The target was a TNase-like domain-containing protein from Desulfovibrio. The site was a largely helical surface where charged side chains lie among a few hydrophobic ones, and the binder was an antibody Fv. All structures and effects here came from computer prediction, so real binding may differ.

Target sequence: MSGTPSKDRYGRTLARLVLPQGSNVAEILVSEGYAMVYWHADVPRRIFENLLELQRDAVKGRVGMWQVVDIISKRSDTYVGNRKSKRLFTFMCDGSGQISAKNRIEFRNVEQAFDMGFAPARHCRIWPDQ

Starting Fv: VH: EVQLVESGGGLVQPKGSLKLSCAASGFLFQYYIMNWVRQAPGKGLEWVARIQSEFHSYVTYYADSVKDRFTISRDDSQSMLYLQMNNLKTEDTAMYYCVRAPINYWGQGTSVTVSS VL: DIQMTQSPASLSASVGETVTITCRASGNINGRLAWFQQKQGKSPQLLVYNANYLADGVPSRFSGSGSGTQYSLKINSLQPEDFGSYYCQHNYTNKWTFGGGTKLEIK

Backbone model:
């Protein structure tokens, strides 16, 4: 581990790790479907975009956690996002009504939201009951 | 920008050998599963071979039509994909494409003609 | 290995028409099906992945559907640029299989 943890504006700890072959641990975790990418203003855009590209391929390939995407996408839930924050809401997570009209986006399914770089708001649960 | 550029095609006699290369750029090549797909003149698409990332120990898979004659390999430090083709047959005549899984990006292809 | 049977092999249609191409898998592929368009002299381009998700930049007149072993690609209101060849492909296993293709020609 070669990085010092940083925090976003909400105090969440962000970390980068370097593996022996120069691989970033975040890149491995995202590419294998063990981690989801979250947008934060404090993260360099290039890092976010590189990780999002890896996530898109992991989602399309149904790798790791993404194996259940079809089940999630078949639900009758409404999926809405805030364009400014890149956060995703369902009717199960309060806060979808706080999105201004200009920032509100509705998704055909949750995969579209992930593809566009949206991720669940802190209190939202998307995964099937486990 | 993602680019995949194939090379190494050409004219070869039956039972000959040829090695195809694919130079990748614009993405973190080492994390992606890579494939070869071919298309005989006037025919449909046929999957040829697949190689996993280093994380998955570079495990390989082959179509039955090329098994034991073709070898897929990669060099992550050079962002290169390879296809070694041995004991070539006229049926191997095709355009060969380098393809990044899960199938968003195809190269332009390199042409292989096996003829006496 | 899973085989893909695509039909029809060729199809003639006029601009503005709606056409449907079908693909049948010899075993359940659990929605892991893609559709590609290939124009003369060009590499294939992804249209639909995982049965019903449109790839980036693909017009909404394209749609995919199906589950299990039966899948379809529908093209509404054909445009001149839609003529070419179409292929289905499963990626359910590590050994991919393509359908035989459908050549879509202007009537």
């Amino acid at each position: 581990m070669s990085g010092t943890p940083s925090k976003d504006r909400y105090g969440r700890t962000l970390a980068r790790l370097v593996l022996p072959q120069g691989s970033n641990v975040a890149e491995i975790l995202v590419s294998e479907g063990y981690a989801m990418v979250y947008w934060h203003a404090d993260v360099p855009r290039r890092i976010f975009e590189n990780l999002l590209e890896l996530q898109r391929d992991a989602v399309k390939g149904r790798v790791g956690m993404w194996q259940v995407v079809d089940i999630i996408s078949k639900r009758s839930d409404t999926y809405v996002g805030n364009r400014k924050s890149k956060r995703l809401f369902t009717f199960m997570c309060d806060g979808s009504g706080q999105i201004s009209a200009k920032n509100r986006i509705e998704f055909r399914n949750v995969e579209q939201a992930f593809d566009m770089g949206f991720a669940p708001a802190r209190h939202c649960r998307i995964w099937p009951d486990q | 920008e993602v680019q995949l550029v194939e090379s190494g095609g050409g004219l070869v006699q039956p039972k000959g050998s040829l090695k195809l290369s694919c130079a990748a750029s614009g993405f973190l090549f080492q994390y992606y599963i890579m494939n070869w797909v071919r298309q005989a003149p006037g025919k449909g698409l046929e999957w040829v071979a697949r190689i996993q990332s280093e994380f998955h120990s570079y495990v390989t898979y082959y179509a039955d039509s090329v098994k034991d004659r073709f070898t897929i390999s990669r060099d992550d430090s050079q962002s290169m994909l390879y296809l070694q083709m041995n004991n070539l047959k006229t049926e191997d005549t095709a355009m060969y494409y380098c393809v990044r899984a899960p199938i968003n990006y195809w190269g332009q292809g390199t042409s292989v003609t096996v003829s006496s | 290995d899973i085989q893909m049977t695509q039909s029809p092999a060729s199809l003639s249609a006029s601009v503005g028409e709606t056409v449907t191409i079908t693909c049948r898998a010899s075993g359940n592929i659990n929605g892991r099906l893609a559709w590609f368009q290939q124009k003369q002299g060009k590499s294939p381009q992804l249209l639909v992945y995982n049965a019903n998700y449109l790839a980036d930049g693909v017009p909404s007149r394209f749609s995919g559907s199906g589950s299990g072993t039966q899948y379809s690609l529908k093209i509404n209101s054909l445009q001149p640029e839609d003529f070419g060849s179409y292929y289905c492909q499963h990626n359910y296993t590590n050994k991919w299989t393509f359908g035989g293709g459908t050549k879509l020609e202007i009537k």

Binder residues are marked HC (heavy chain) or LC (light chain), and unmarked residues belong to the target. Numbering is sequential along each chain. Each candidate was built from and compared with the reference, the best design so far.

## Candidate 1: LC Y53R

In CDR-L2, LC Y53 hydrogen-bonded to S73 and rested against N109 and E111. Replacing it with arginine was predicted to be very harmful. No reliable binding arrangement emerged, suggesting that a positive charge near E111 could not substitute for the phenol ring.

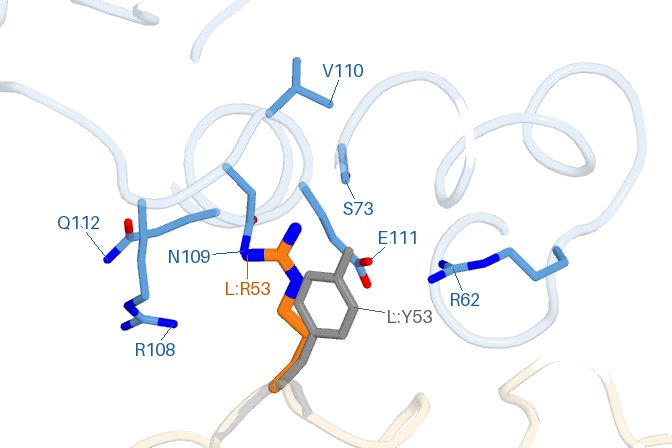
LC Y53R overlaid on the reference pose near S73, N109 and E111, with the old side chain gray, the new one orange and target residues blue. In every panel, a dashed line is a polar contact in that particular model; the discussion ignores those that don't recur across predictions.

## Candidate 2: LC Y53W

The same tyrosine, beside S73, N109 and E111, became tryptophan. This edit was expected to hurt badly, and the Fv could not be placed with confidence. Aromatic character alone was apparently insufficient, so tyrosine's size or hydroxyl may have mattered.

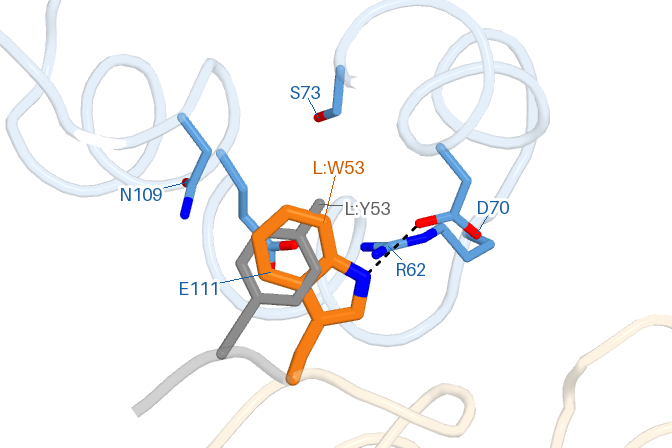
LC Y53W with D70, S73, N109 and E111.

## Candidate 3: HC R100F

Phenylalanine replaced HC R100, a CDR-H3 residue that formed salt bridges with E53 and D57. The edit was predicted to destabilize the complex severely. No dependable pose remained, plausibly because a nonpolar ring cannot compensate acidic side chains at an interface.

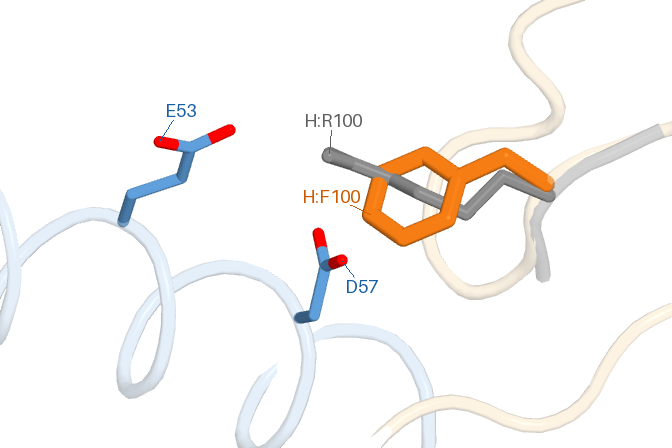
HC R100F overlaid on the reference pose beside E53 and D57.

## Candidate 4: HC S53N

HC S53 in CDR-H2, which only grazed E32, became asparagine. The edit was predicted to be helpful and entered the reference. The longer amide side chain hydrogen-bonded to E32, a possible source of the gain. Contacts also shifted elsewhere: HC L28 met L54 and HC Y31 met S31, while HC R100 lost its salt bridge to E53.

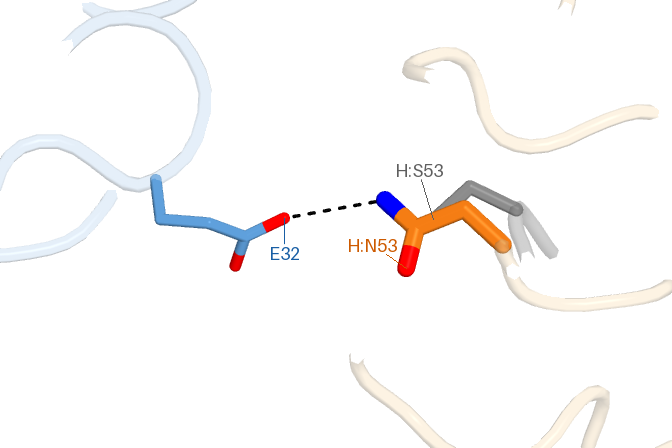
HC S53N beside E32.

## Candidate 5: HC L28F and LC N50L

HC L28 in CDR-H1 lay against L54, while LC N50 in CDR-L2 hydrogen-bonded to the K60 backbone and touched R62. Changing them to phenylalanine and leucine, respectively, was predicted to be very harmful and left the pose uncertain. Leucine's side chain cannot make that hydrogen bond, and the ring may have been too bulky, but neither edit was tested alone.

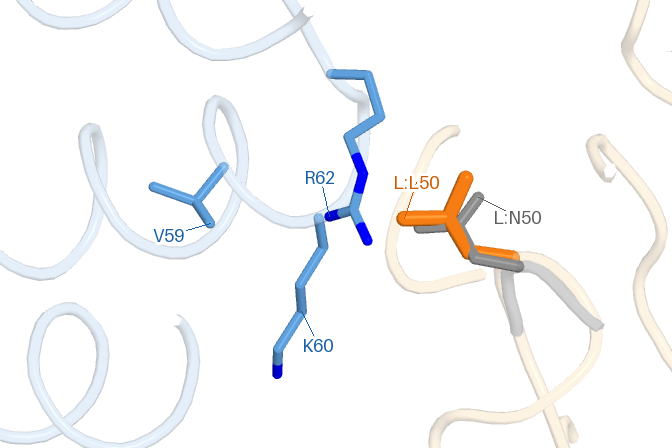
LC N50L overlaid on the reference pose near V59, K60 and R62.

## Candidate 6: HC N53R and HC F55M

In CDR-H2, arginine replaced HC N53, which hydrogen-bonded to E32, and methionine replaced HC F55, which covered I28, E32 and Y34. Together they were expected to hurt greatly. Without a trustworthy structure, crowding by the arginine could not be distinguished from loss of the ring's packing.

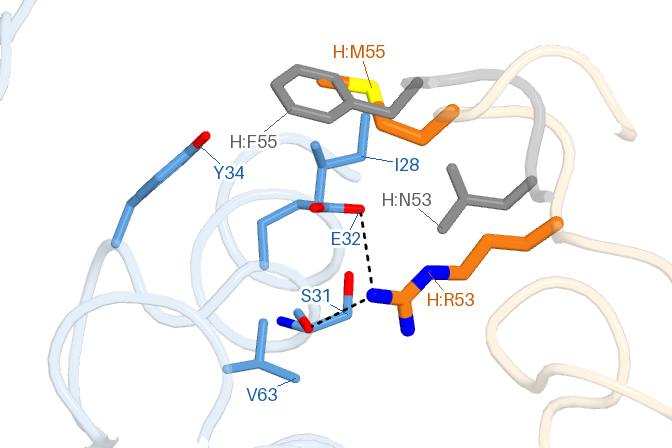
HC N53R and HC F55M with I28, E32 and Y34.

## Candidate 7: HC P102R

HC P102 in CDR-H3 sat against D57 and G61. Arginine here was predicted to stabilize the complex and was carried forward. It kept those contacts and added both a salt bridge and a backbone hydrogen bond to D57. Proline has neither a charge nor a backbone NH, which probably explained the gain. Nearby, HC R100 regained E53 and HC I103 reached R56, although HC N53 lost its hydrogen bond to E32.

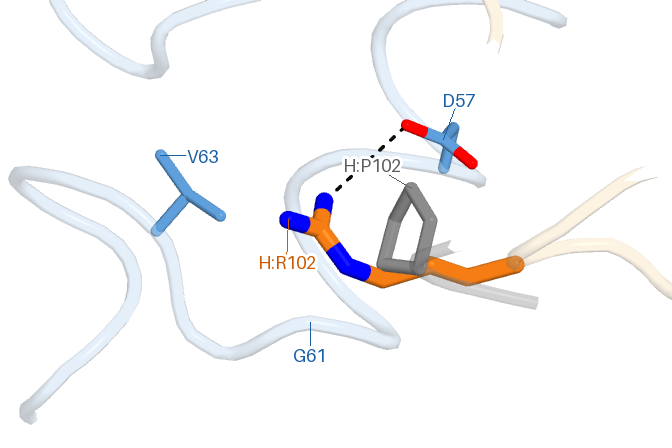
HC P102R with D57, G61 and V63.

## Candidate 8: HC F55V

HC F55, now touching I28 and E32, was shortened to valine. The edit was predicted to be harmless but offered no clear gain, so the reference kept phenylalanine. Valine touched the same residues, implying that a smaller hydrophobic group could serve this patch.

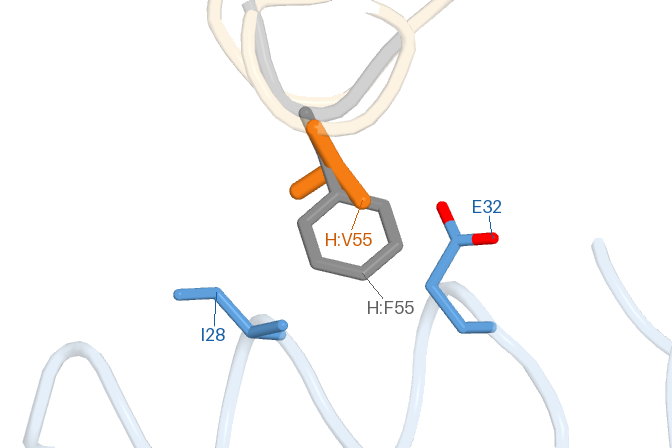
HC F55V beside I28 and E32.

## Candidate 9: HC R100Y

Tyrosine replaced HC R100, then salt-bridged to E53. Strong destabilization of the complex was predicted, with no credible pose. As with phenylalanine, the likely cost was the missing positive charge, which a hydroxyl could not replace.

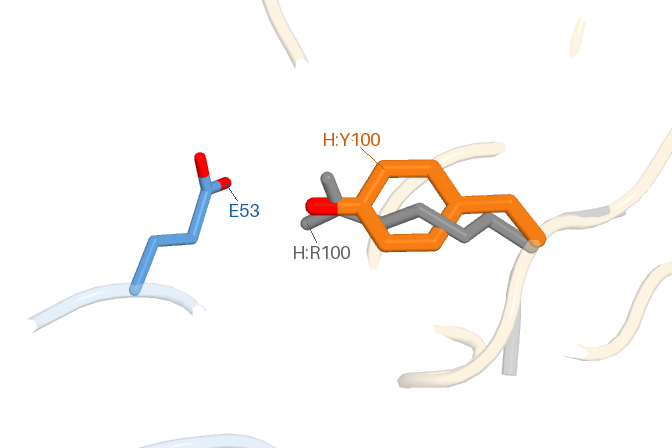
HC R100Y overlaid on the reference pose beside E53.

## Candidate 10: HC I103G

HC I103 in CDR-H3 nestled among E53, R56, D57 and K60. Reducing it to glycine was expected to hurt severely, and the binding geometry became uncertain. Charged residues also offer nonpolar carbon surfaces, so glycine probably gave up useful packing and may have loosened the loop.

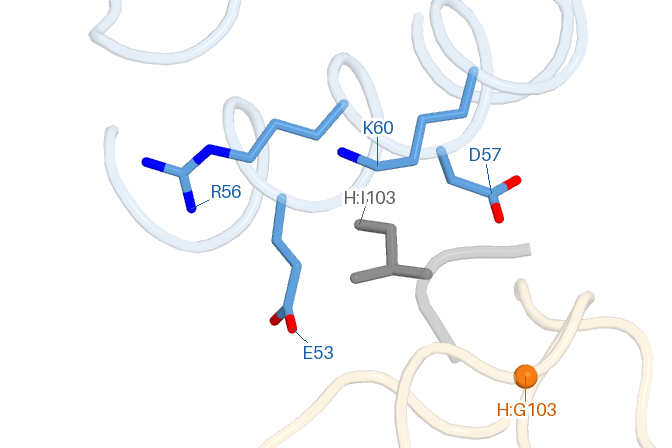
HC I103G overlaid on the reference pose among E53, R56, D57 and K60.

## Candidate 11: HC Y32K and HC N104Y

Lysine replaced HC Y32, which lay on L54 and D57 from CDR-H1, and tyrosine replaced HC N104, a CDR-H3 residue by then without a persistent target contact. The pair was predicted to be helpful, and both edits joined the reference.

HC K32 formed a salt bridge with E53 and touched D57, while HC Y104 made no lasting contact. HC R100 switched from E53 to D57, HC L28 left E27 to pack against E53 and form a backbone hydrogen bond with it, and HC R102 lost its backbone bond to D57. Better pairing with the acidic patch was a plausible cause, though the edits' contributions were not separated.

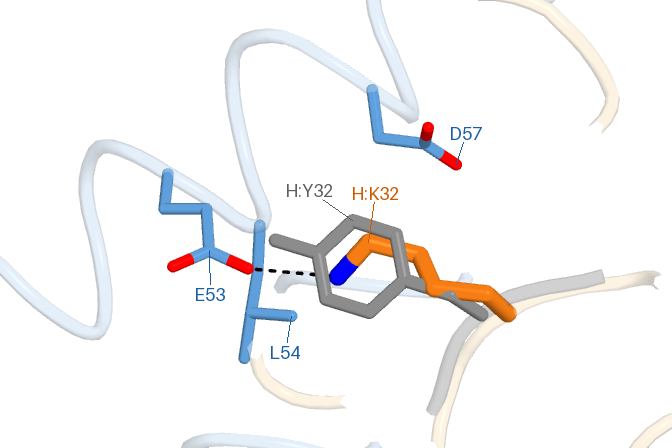
HC Y32K with E53, L54 and D57.

## Candidate 12: LC R32E

LC R32 in CDR-L1, which had no consistent target contact in the reference, became glutamate. The charge reversal was predicted to be very harmful and yielded no reliable pose. The reference's contacts did not explain this, although the arginine had paired with D70 in the starting design, making repulsion a possibility.

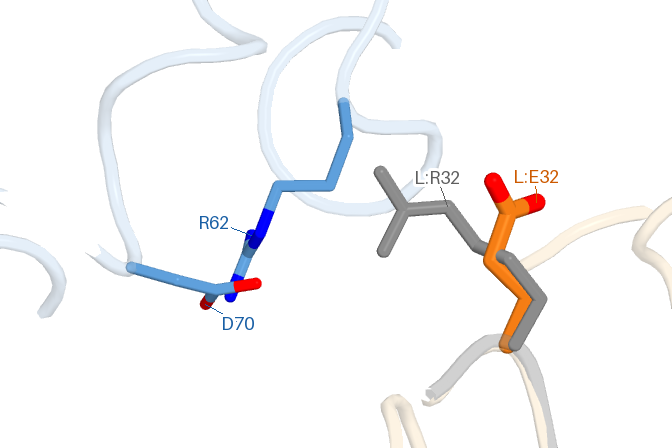
LC R32E overlaid on the reference pose near R62 and D70.

## Candidate 13: HC Y31I

HC Y31 in CDR-H1 hydrogen-bonded to N24 and E27 and lay across E27, I28 and L54. Isoleucine in its place was predicted to destabilize the complex greatly. It retained only L54, and HC L28 lost its hold on N50 and E53, although HC K32 gained a salt bridge to D57. Tyrosine's reach and hydroxyl seemed to suit this mixed polar and nonpolar surface.

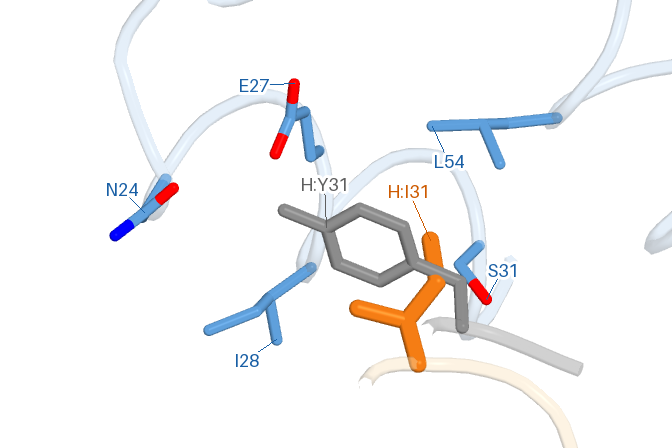
HC Y31I with N24, E27, I28 and L54.

## Candidate 14: HC I103K

Lysine replaced HC I103, which now rested on D57 and K60. This was expected to hurt badly, and no convincing complex emerged. Repulsion from R56 and K60 may have contributed, but together with the glycine result, it suggested a need for hydrophobic bulk.

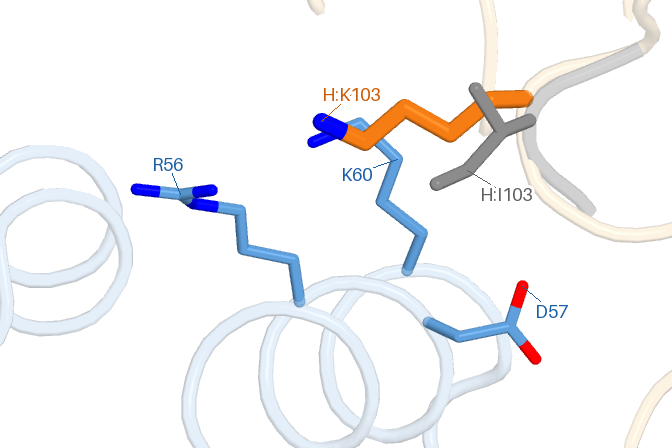
HC I103K overlaid on the reference pose near R56, D57 and K60.

## Candidate 15: HC R102D and LC Y53W

Aspartate replaced HC R102, which paired with D57 and touched G61, and tryptophan replaced LC Y53, now hydrogen-bonded to D70 and lying against E111. The combination was predicted to be highly harmful, leaving the pose unresolved. Aspartate might repel D57, but the tryptophan had already fared poorly alone, so the acid's share was unknown.

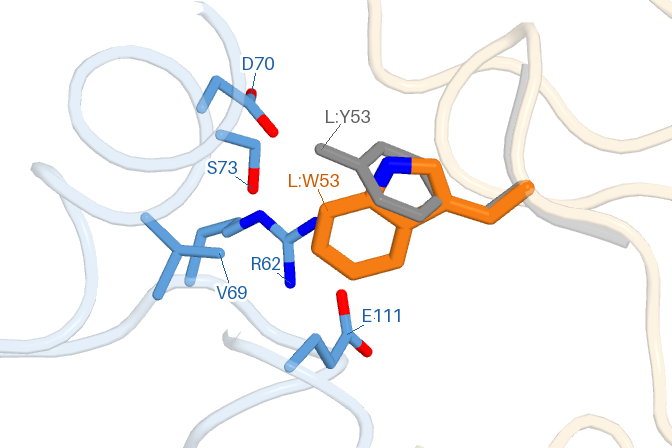
LC Y53W overlaid on the reference pose near D70, S73 and E111.

## Candidate 16: HC R102P and HC I103P

Prolines replaced HC R102, which contacted D57 and G61, and HC I103, which contacted D57 and K60. The edits were expected to hurt, and the reference stood. HC P103 preserved the packing partners, but HC P102 touched only G61. HC L28 also lost N50 and E53. These losses apparently outweighed a new salt bridge from HC K32 to D57 and a restored hydrogen bond from HC N53 to E32.

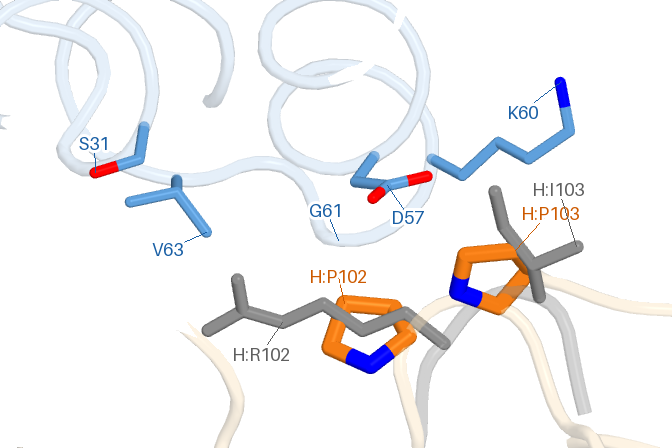
HC R102P and HC I103P with D57, K60 and G61.

## Candidate 17: HC F55Y and HC R102I

HC F55, against I28 and E32, became tyrosine, while HC R102, against D57 and G61, became isoleucine. This pairing was predicted to destabilize the complex strongly. HC Y55 kept the same neighbors, whereas HC I102 touched K60 and G61 but not D57, which gained a salt bridge from HC K32. Losing the arginine's charge was a likely cause, though a cost from the tyrosine could not be excluded.

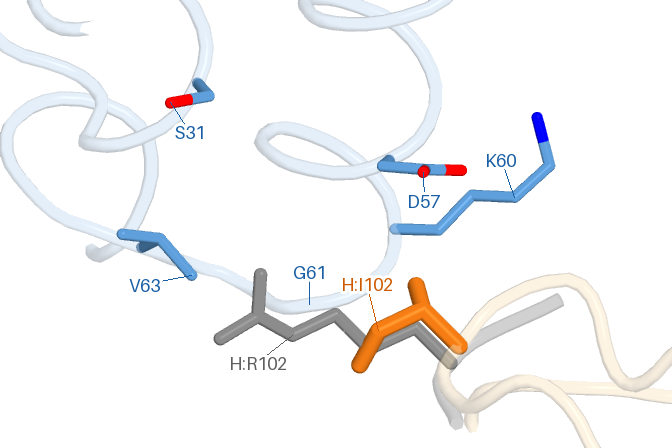
HC R102I with D57, K60 and G61.

## What the predictions favored

The best design was candidate 11, carrying HC Y32K, HC S53N, HC P102R and HC N104Y. It was predicted to be far better than the starting Fv, with moderate confidence in its modelled interface.

Final Fv: VH: EVQLVESGGGLVQPKGSLKLSCAASGFLFQYKIMNWVRQAPGKGLEWVARIQNEFHSYVTYYADSVKDRFTISRDDSQSMLYLQMNNLKTEDTAMYYCVRARIYYWGQGTSVTVSS VL: DIQMTQSPASLSASVGETVTITCRASGNINGRLAWFQQKQGKSPQLLVYNANYLADGVPSRFSGSGSGTQYSLKINSLQPEDFGSYYCQHNYTNKWTFGGGTKLEIK

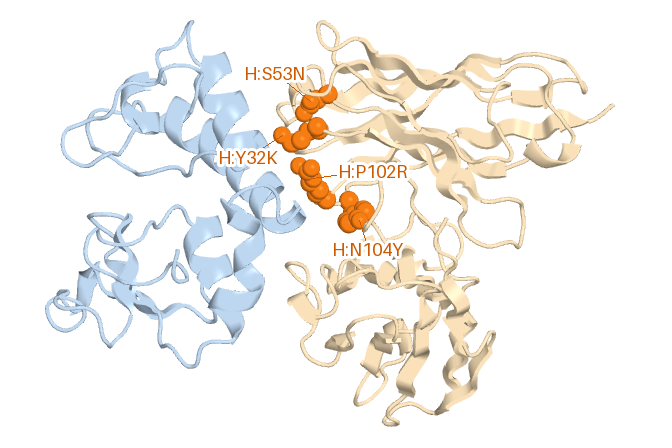
The whole final complex, with the target pale blue, the binder pale orange and side chains that differ from the start as orange spheres.

The predictions favored positive side chains facing E53 and D57, supplied by HC K32, HC R100 and HC R102, with hydrophobic bulk beside them at HC I103. On either side, they favored tyrosines that combined packing with hydrogen bonding: HC Y31 at N24, E27, I28 and L54, and LC Y53 at D70 and E111. Phenylalanine or valine at HC position 55 served I28 and E32 about equally well. The best design also kept HC L28 against N50, E53 and L54, HC H56 bonded to E32, and LC Y49 and LC N50 at K60, though none was tested individually.

The changes to avoid were aromatic replacements for HC R100, glycine or lysine at HC I103, isoleucine at HC Y31, arginine or tryptophan at LC Y53, and charge reversal at LC R32. Every candidate that removed HC R102 also fared worse, although always alongside another edit. Added positive charge was favored only at particular positions, where it could pair with the acidic patch while leaving the neighboring packing largely intact.